Student: What is the target, and where does the binder sit?

Tutor: It is a DUF192 domain-containing protein from the Bacteroidota/Chlorobiota group. The site spans a strand, its neighboring loops and helix, and the N-terminal helix. All structures and binding changes here are computed predictions, not measurements.

Student: The target sequence is: MRTNKIKLILIPFFILGIFSGSCQKNPDEIKIDTGNNKESSKIQFKKQGEVYFQDSAKKLIKKIDVEIAETDETRHLGLMYRENMQEDQGMLFIFPVEEYQSFYMKNTIMPLDIMFVNSKKQIVKIHKNTTPYSEKSLPSFNPAVYVVEVNAGFSDKFGIKEGSYIDWRRN

The starting minibinder, 70 residues long, is: DFYHYVNVSPLFRKALENENLSDEIKEELRSMSIEEQYELVDSFMEYADKNKVSLKDFSKGFVEFLKELA

Co-folded model of the target and the binder:
Amino acid sequence: MRTNKIKLILIPFFILGIFSGSCQKNPDEIKIDTGNNKESSKIQFKKQGEVYFQDSAKKLIKKIDVEIAETDETRHLGLMYRENMQEDQGMLFIFPVEEYQSFYMKNTIMPLDIMFVNSKKQIVKIHKNTTPYSEKSLPSFNPAVYVVEVNAGFSDKFGIKEGSYIDWRRN
Amino acid sequence: DFYHYVNVSPLFRKALENENLSDEIKEELRSMSIEEQYELVDSFMEYADKNKVSLKDFSKGFVEFLKELA
């Protein structure tokens, strides 16, 4: 029974979660709120660096200002509770090691595009138009050492794709 | 506790190093594709939420979760 069957025990929940995630691309209309204002974000955006999006030939497409999340605490907080962000603003996550990652929209009000970036600064995965408050996983499917979060729709508007590059700098 | 993300490989690596997991569980973990690893981690994140596992205890909590599955 438990011989090599952790995978089998998990399949029902995960298969349902995967299918539900696909079917629930737009559940935000249903899950509006509820006791939400406990920690209304009045946090102002604080520029700590810049990210430069580049096409696959490394030609500049778009520059944004970013907050930089590079401690365990700031990365786990992310953009949770933020109510708005300008189109040219985002968050750059910096990890100490390039790893497979999974991100979540838990406690996250703004719809985001979430971009996973490898050590060559190439975007390897984009989750577009993520659902606010969703607890479903958003896997990188490739090792990533940076993550960039921007407002939903940014990738399509500026033509940022998997295979695009970033560069970045601190202030 | 906030769970904006999880690093998958360190969670598995620390479980494989844990002396309290059976060799059978460790063998199964080593055999998992990345998709299966993501499925297991997502189930753990739900467990961690329900059981109020703090971030500092994630590695220990993952081991306890695996023992409960086995």

Each mutant is built from and compared with the reference, the best design so far. What does L69R do in the binder's fourth helix?

Tutor: Predicted affinity hardly moves. Leucine rests against target I9 and L10, whereas arginine finds no lasting partner and the pose shifts. That hydrophobic contact seems dispensable, but the start remains the reference.

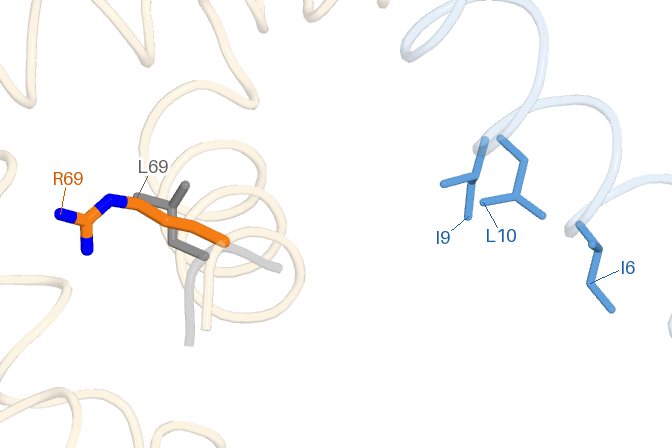
L69R beside target I6, I9 and L10, with the old side chain gray, the new one orange and target residues blue. Each close-up shows one of several predicted models, with close polar atoms joined by dashes; some don't hold up in repeat predictions, and the text doesn't count them.

Student: And E35D, in the third helix?

Tutor: It scores below the reference. Either acid only grazes target F141, so local contacts don't explain the drop, though binder E39 also loses contact with target F14.

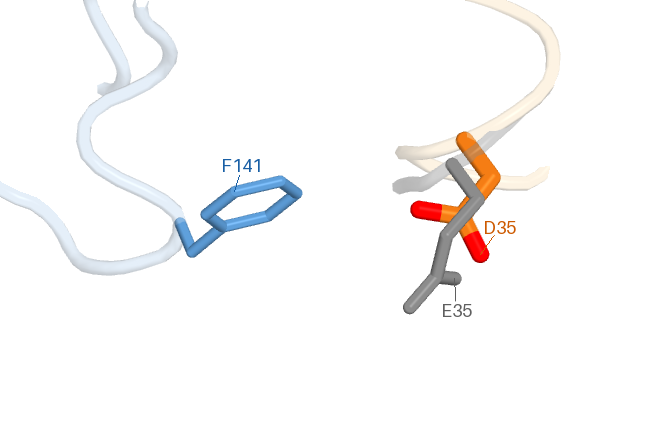
E35D near target F141.

Student: What about V41I, in the same helix?

Tutor: The predicted effect is neutral, so valine stays. Both side chains just brush target Y104, and the extra carbon apparently adds little.

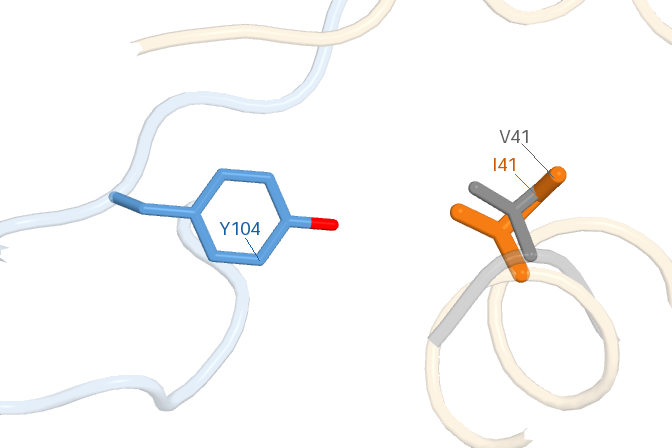
V41I near target Y104.

Student: How does the loop substitution L55D fare?

Tutor: Predicted affinity falls. Aspartate lies against target H76 as leucine does, but binder Y5 loses its hydrogen bond to that histidine. A small charged group may cover the ring less well than a hydrophobic one.

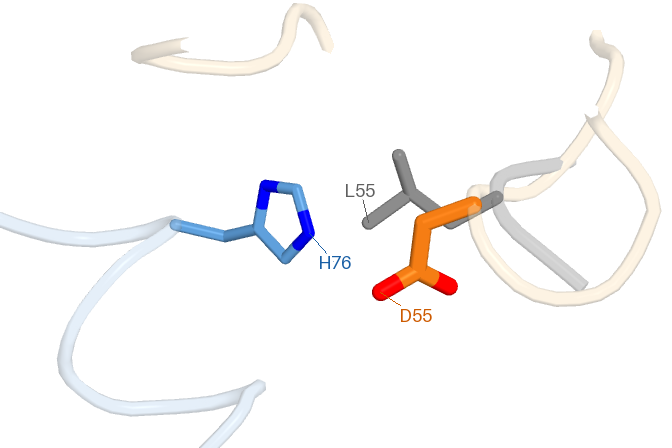
L55D beside target H76.

Student: And F65E, in the fourth helix?

Tutor: It is predicted to destabilize the complex. Phenylalanine has no persistent target contact, and glutamate only skims target L16 and G17. The pose shifts, and binder M32 and E36 stop packing against target K7. Perhaps the ring supports the binder's own fold.

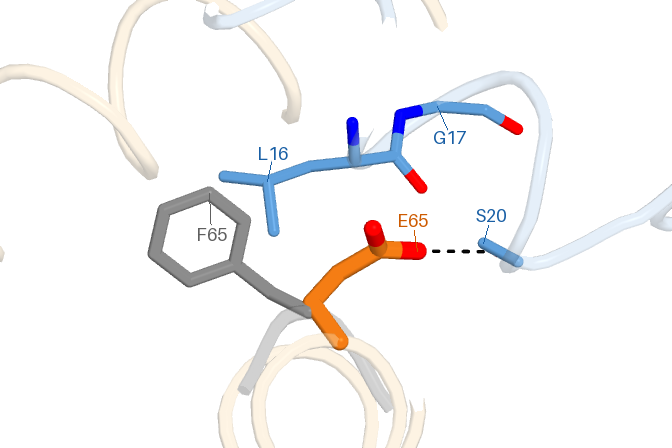
F65E near target L16, G17 and S20, with the old binder overlaid on the new pose.

Student: What happens with F2P, in the N-terminal loop?

Tutor: Predicted affinity rises, and this mutant becomes the reference. Phenylalanine touches target H76, L77 and M80, while proline keeps only M80. The contacts don't explain the gain; proline's restricted backbone may favor a useful loop shape.

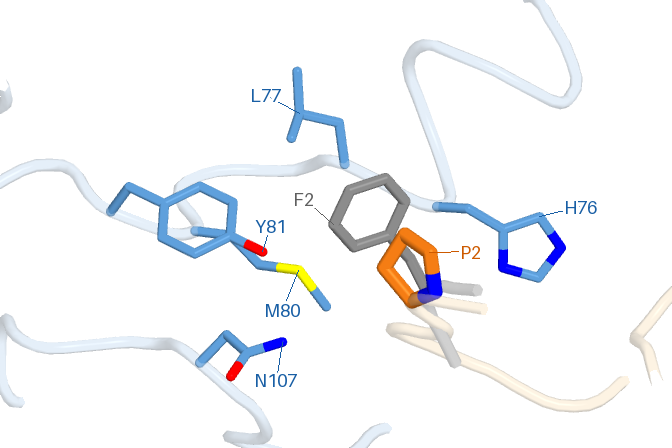
F2P with target H76, L77, M80, Y81 and N107.

Student: Suppose P2F comes together with Y3F and, in the third helix, S43E?

Tutor: The predicted effect is negative, so proline stays. Binder F2 meets target H76 and Y81 instead of M80, F3 loses tyrosine's packing against target Y104 and K106, and E43 contacts target L10, which serine hardly reaches. Undoing the proline plausibly contributes, but this mutant cannot separate the three.

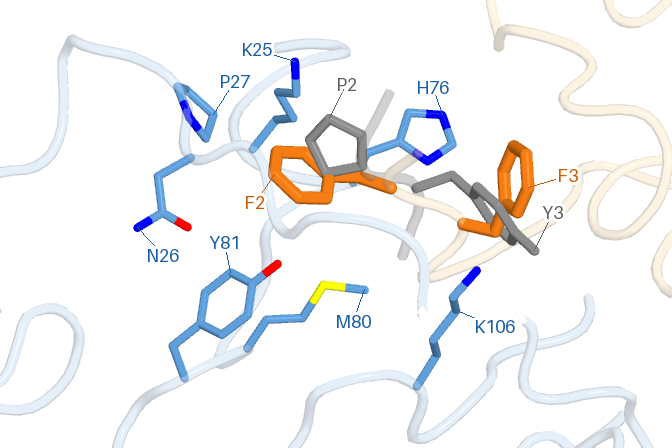
P2F and Y3F among target residues including H76, M80, Y81 and K106.

Student: What of D42V, in the third helix?

Tutor: Predicted affinity falls sharply. Aspartate hydrogen-bonds to target S137, which valine's nonpolar side chain cannot do. This spot appears to need a polar partner.

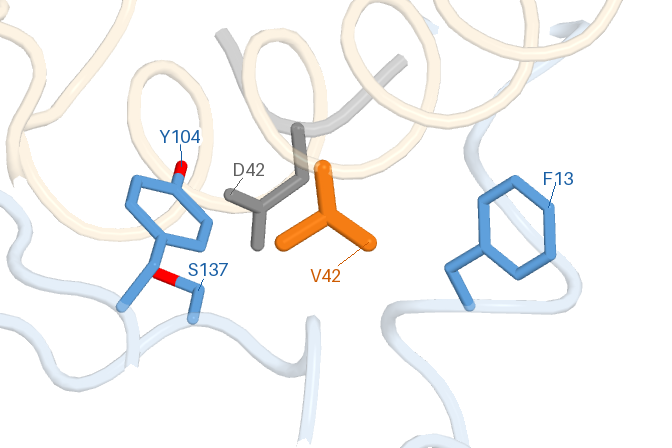
D42V with target F13, Y104 and S137.

Student: And L69K, in the fourth helix?

Tutor: It scores level with the reference and is not kept. Leucine's contacts with target I6 and I9 give way to lysine's with target L8, and nearby contacts rearrange. As with arginine, this region seems tolerant.

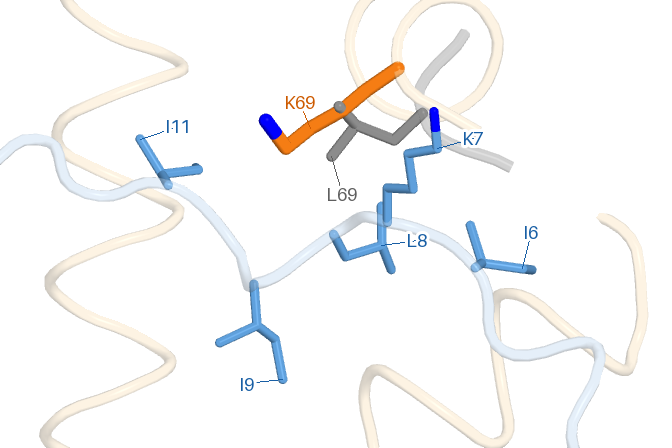
L69K with target I6, K7, L8, I9 and I11.

Student: What does N7T do in the binder's strand?

Tutor: It is predicted to stabilize the complex and joins the reference. Asparagine scarcely reaches the target, whereas threonine nestles against target E99 and Q101 and hydrogen-bonds to the latter. Its branched side chain also favors strands, which may help.

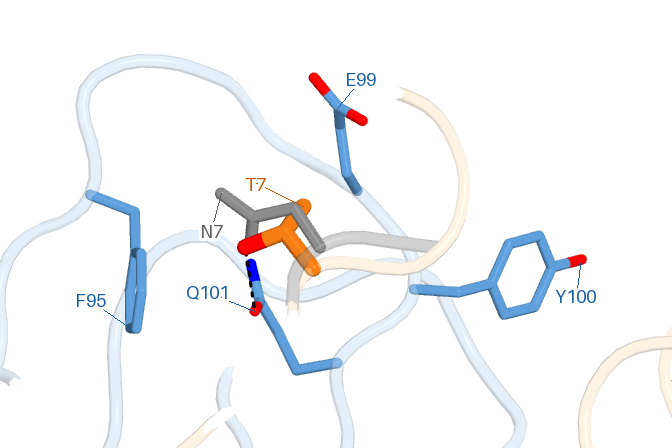
N7T with target F95, E99, Y100 and Q101.

Student: How about Y3F alone?

Tutor: Predicted affinity is essentially unchanged, and tyrosine stays. The ring still meets target Y104 and trades target K106 for H76, suggesting that the hydroxyl is optional.

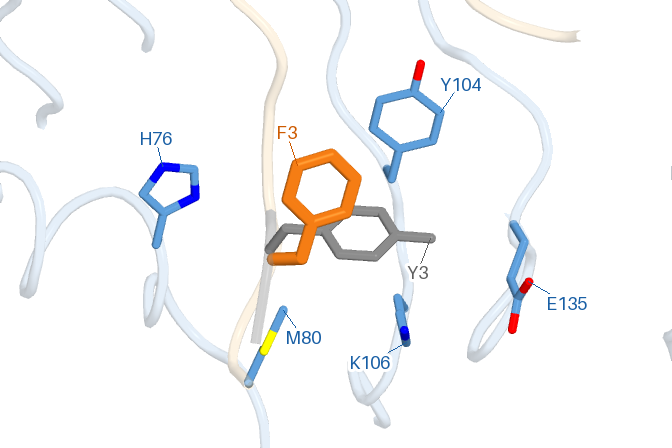
Y3F with target H76, M80, Y104, K106 and E135.

Student: And the loop substitution L55F?

Tutor: This mutant scores above the reference and replaces it. Phenylalanine, like leucine, lies against target H76, and binder H4 gains a backbone hydrogen bond to that residue. Considering aspartate's result too, a broad nonpolar surface probably suits this histidine.

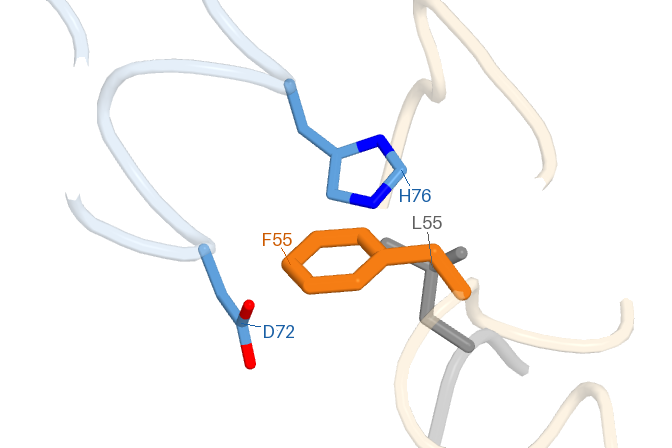
L55F beside target D72 and H76.

Student: What about H4R in the N-terminal loop, with E28D and Y38F in the second and third helices?

Tutor: Together their predicted effect is neutral, so the reference stands. Arginine makes a salt bridge to target E149 where histidine makes a hydrogen bond, and exchanges target F93 and F103 for M80. The shorter binder D28 loses a hydrogen bond to the backbone of target I6. Binder F38 keeps its packing against target Y100, P139 and F141, but lacks tyrosine's hydrogen bonds to Q101, S140 and F141. Gains and losses may cancel.

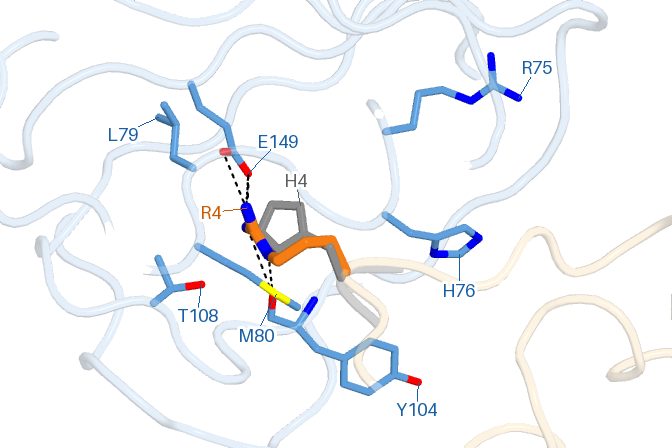
H4R with target residues including H76, M80, Y104 and E149.

Student: And H4R with the loop substitutions D1M and N18S?

Tutor: The predicted effect is positive, and all three enter the reference. Arginine again pairs with target E149 and preserves the backbone bond to target Y104. Binder positions 1 and 18 have no stable target contact before or after. The salt bridge is a plausible cause, but no mutant isolates it.

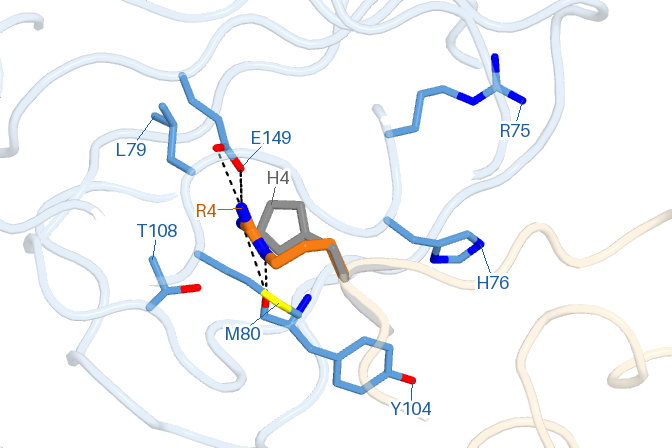
H4R with target R75, H76, L79, M80, Y104, T108 and E149.

Student: What does Y3E do in the N-terminal loop?

Tutor: It scores far below the reference. Tyrosine contacts target H76, Y104 and K106 and hydrogen-bonds to the lysine; glutamate retains only H76. Since phenylalanine is tolerated, the aromatic ring seems to be what matters.

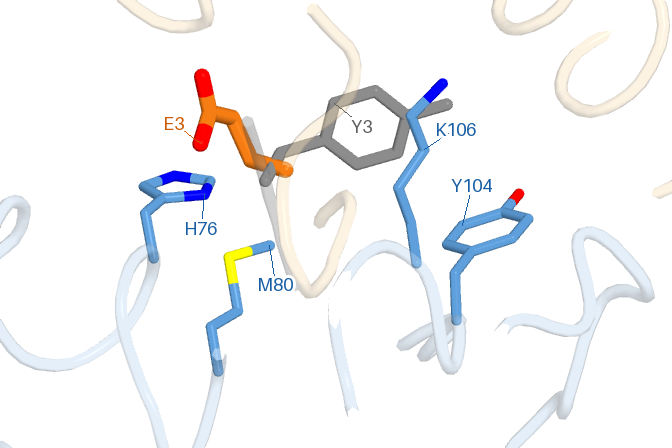
Y3E with target H76, M80, Y104 and K106.

Student: And Y5R in the strand, with E24W and S31A in the second helix?

Tutor: Predicted affinity falls steeply, and the mutant cannot be placed reliably, so its contacts are unknown. Binder Y5 sits among target R75, H76, F95 and F103, hydrogen-bonding to the first two, while binder E24 and S31 only graze target K5 and K7. Replacing that ring with a positive charge near target R75 is the likeliest cause, though unproven.

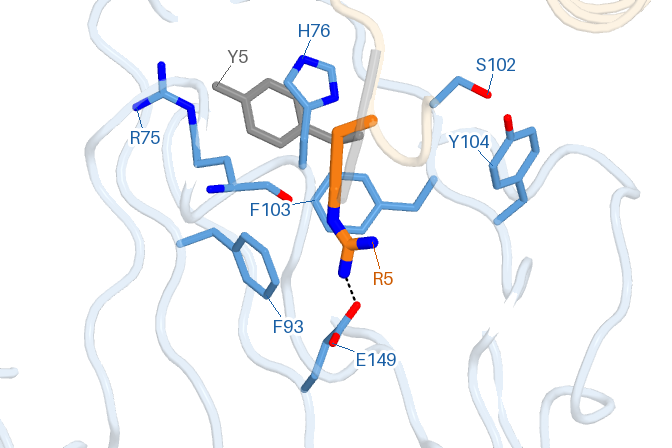
Y5R with target residues including R75, H76, F93 and F103.

Student: Which design is best overall?

Tutor: The one carrying D1M, F2P, H4R, N7T, N18S and L55F. It scores far above the start, with a confidently predicted interface.

Its sequence is: MPYRYVTVSPLFRKALESENLSDEIKEELRSMSIEEQYELVDSFMEYADKNKVSFKDFSKGFVEFLKELA

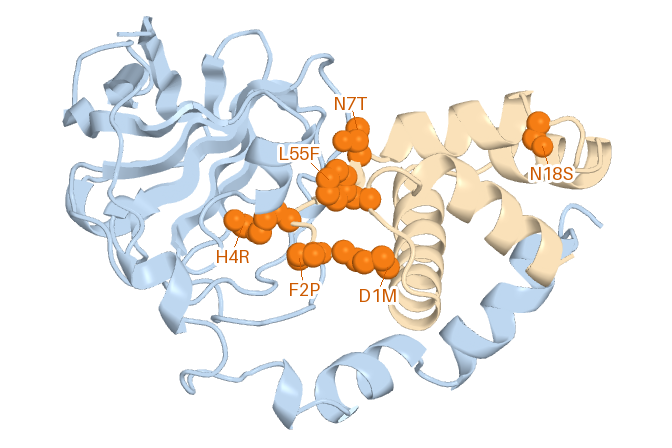
The final complex, with the target pale blue, the binder pale orange and side chains that differ from the start as orange spheres.

Student: So what does this target want from a binder?

Tutor: The predictions favor an N-terminal segment whose backbone pairs with target Y100, S102 and Y104. Along that segment they favor proline at 2, an aromatic ring at 3, threonine at 7 and, less certainly, tyrosine at 5 and arginine at 4 facing target E149. Elsewhere they favor aspartate at 42 for target S137 and phenylalanine at 55 against target H76. Binder Y38 contacts the target loops, although its contribution is never isolated, and position 69 is forgiving.

They disfavor the acidic substitutions at binder positions 3, 55 and 65, valine at 42, aspartate at 35 and probably arginine at 5.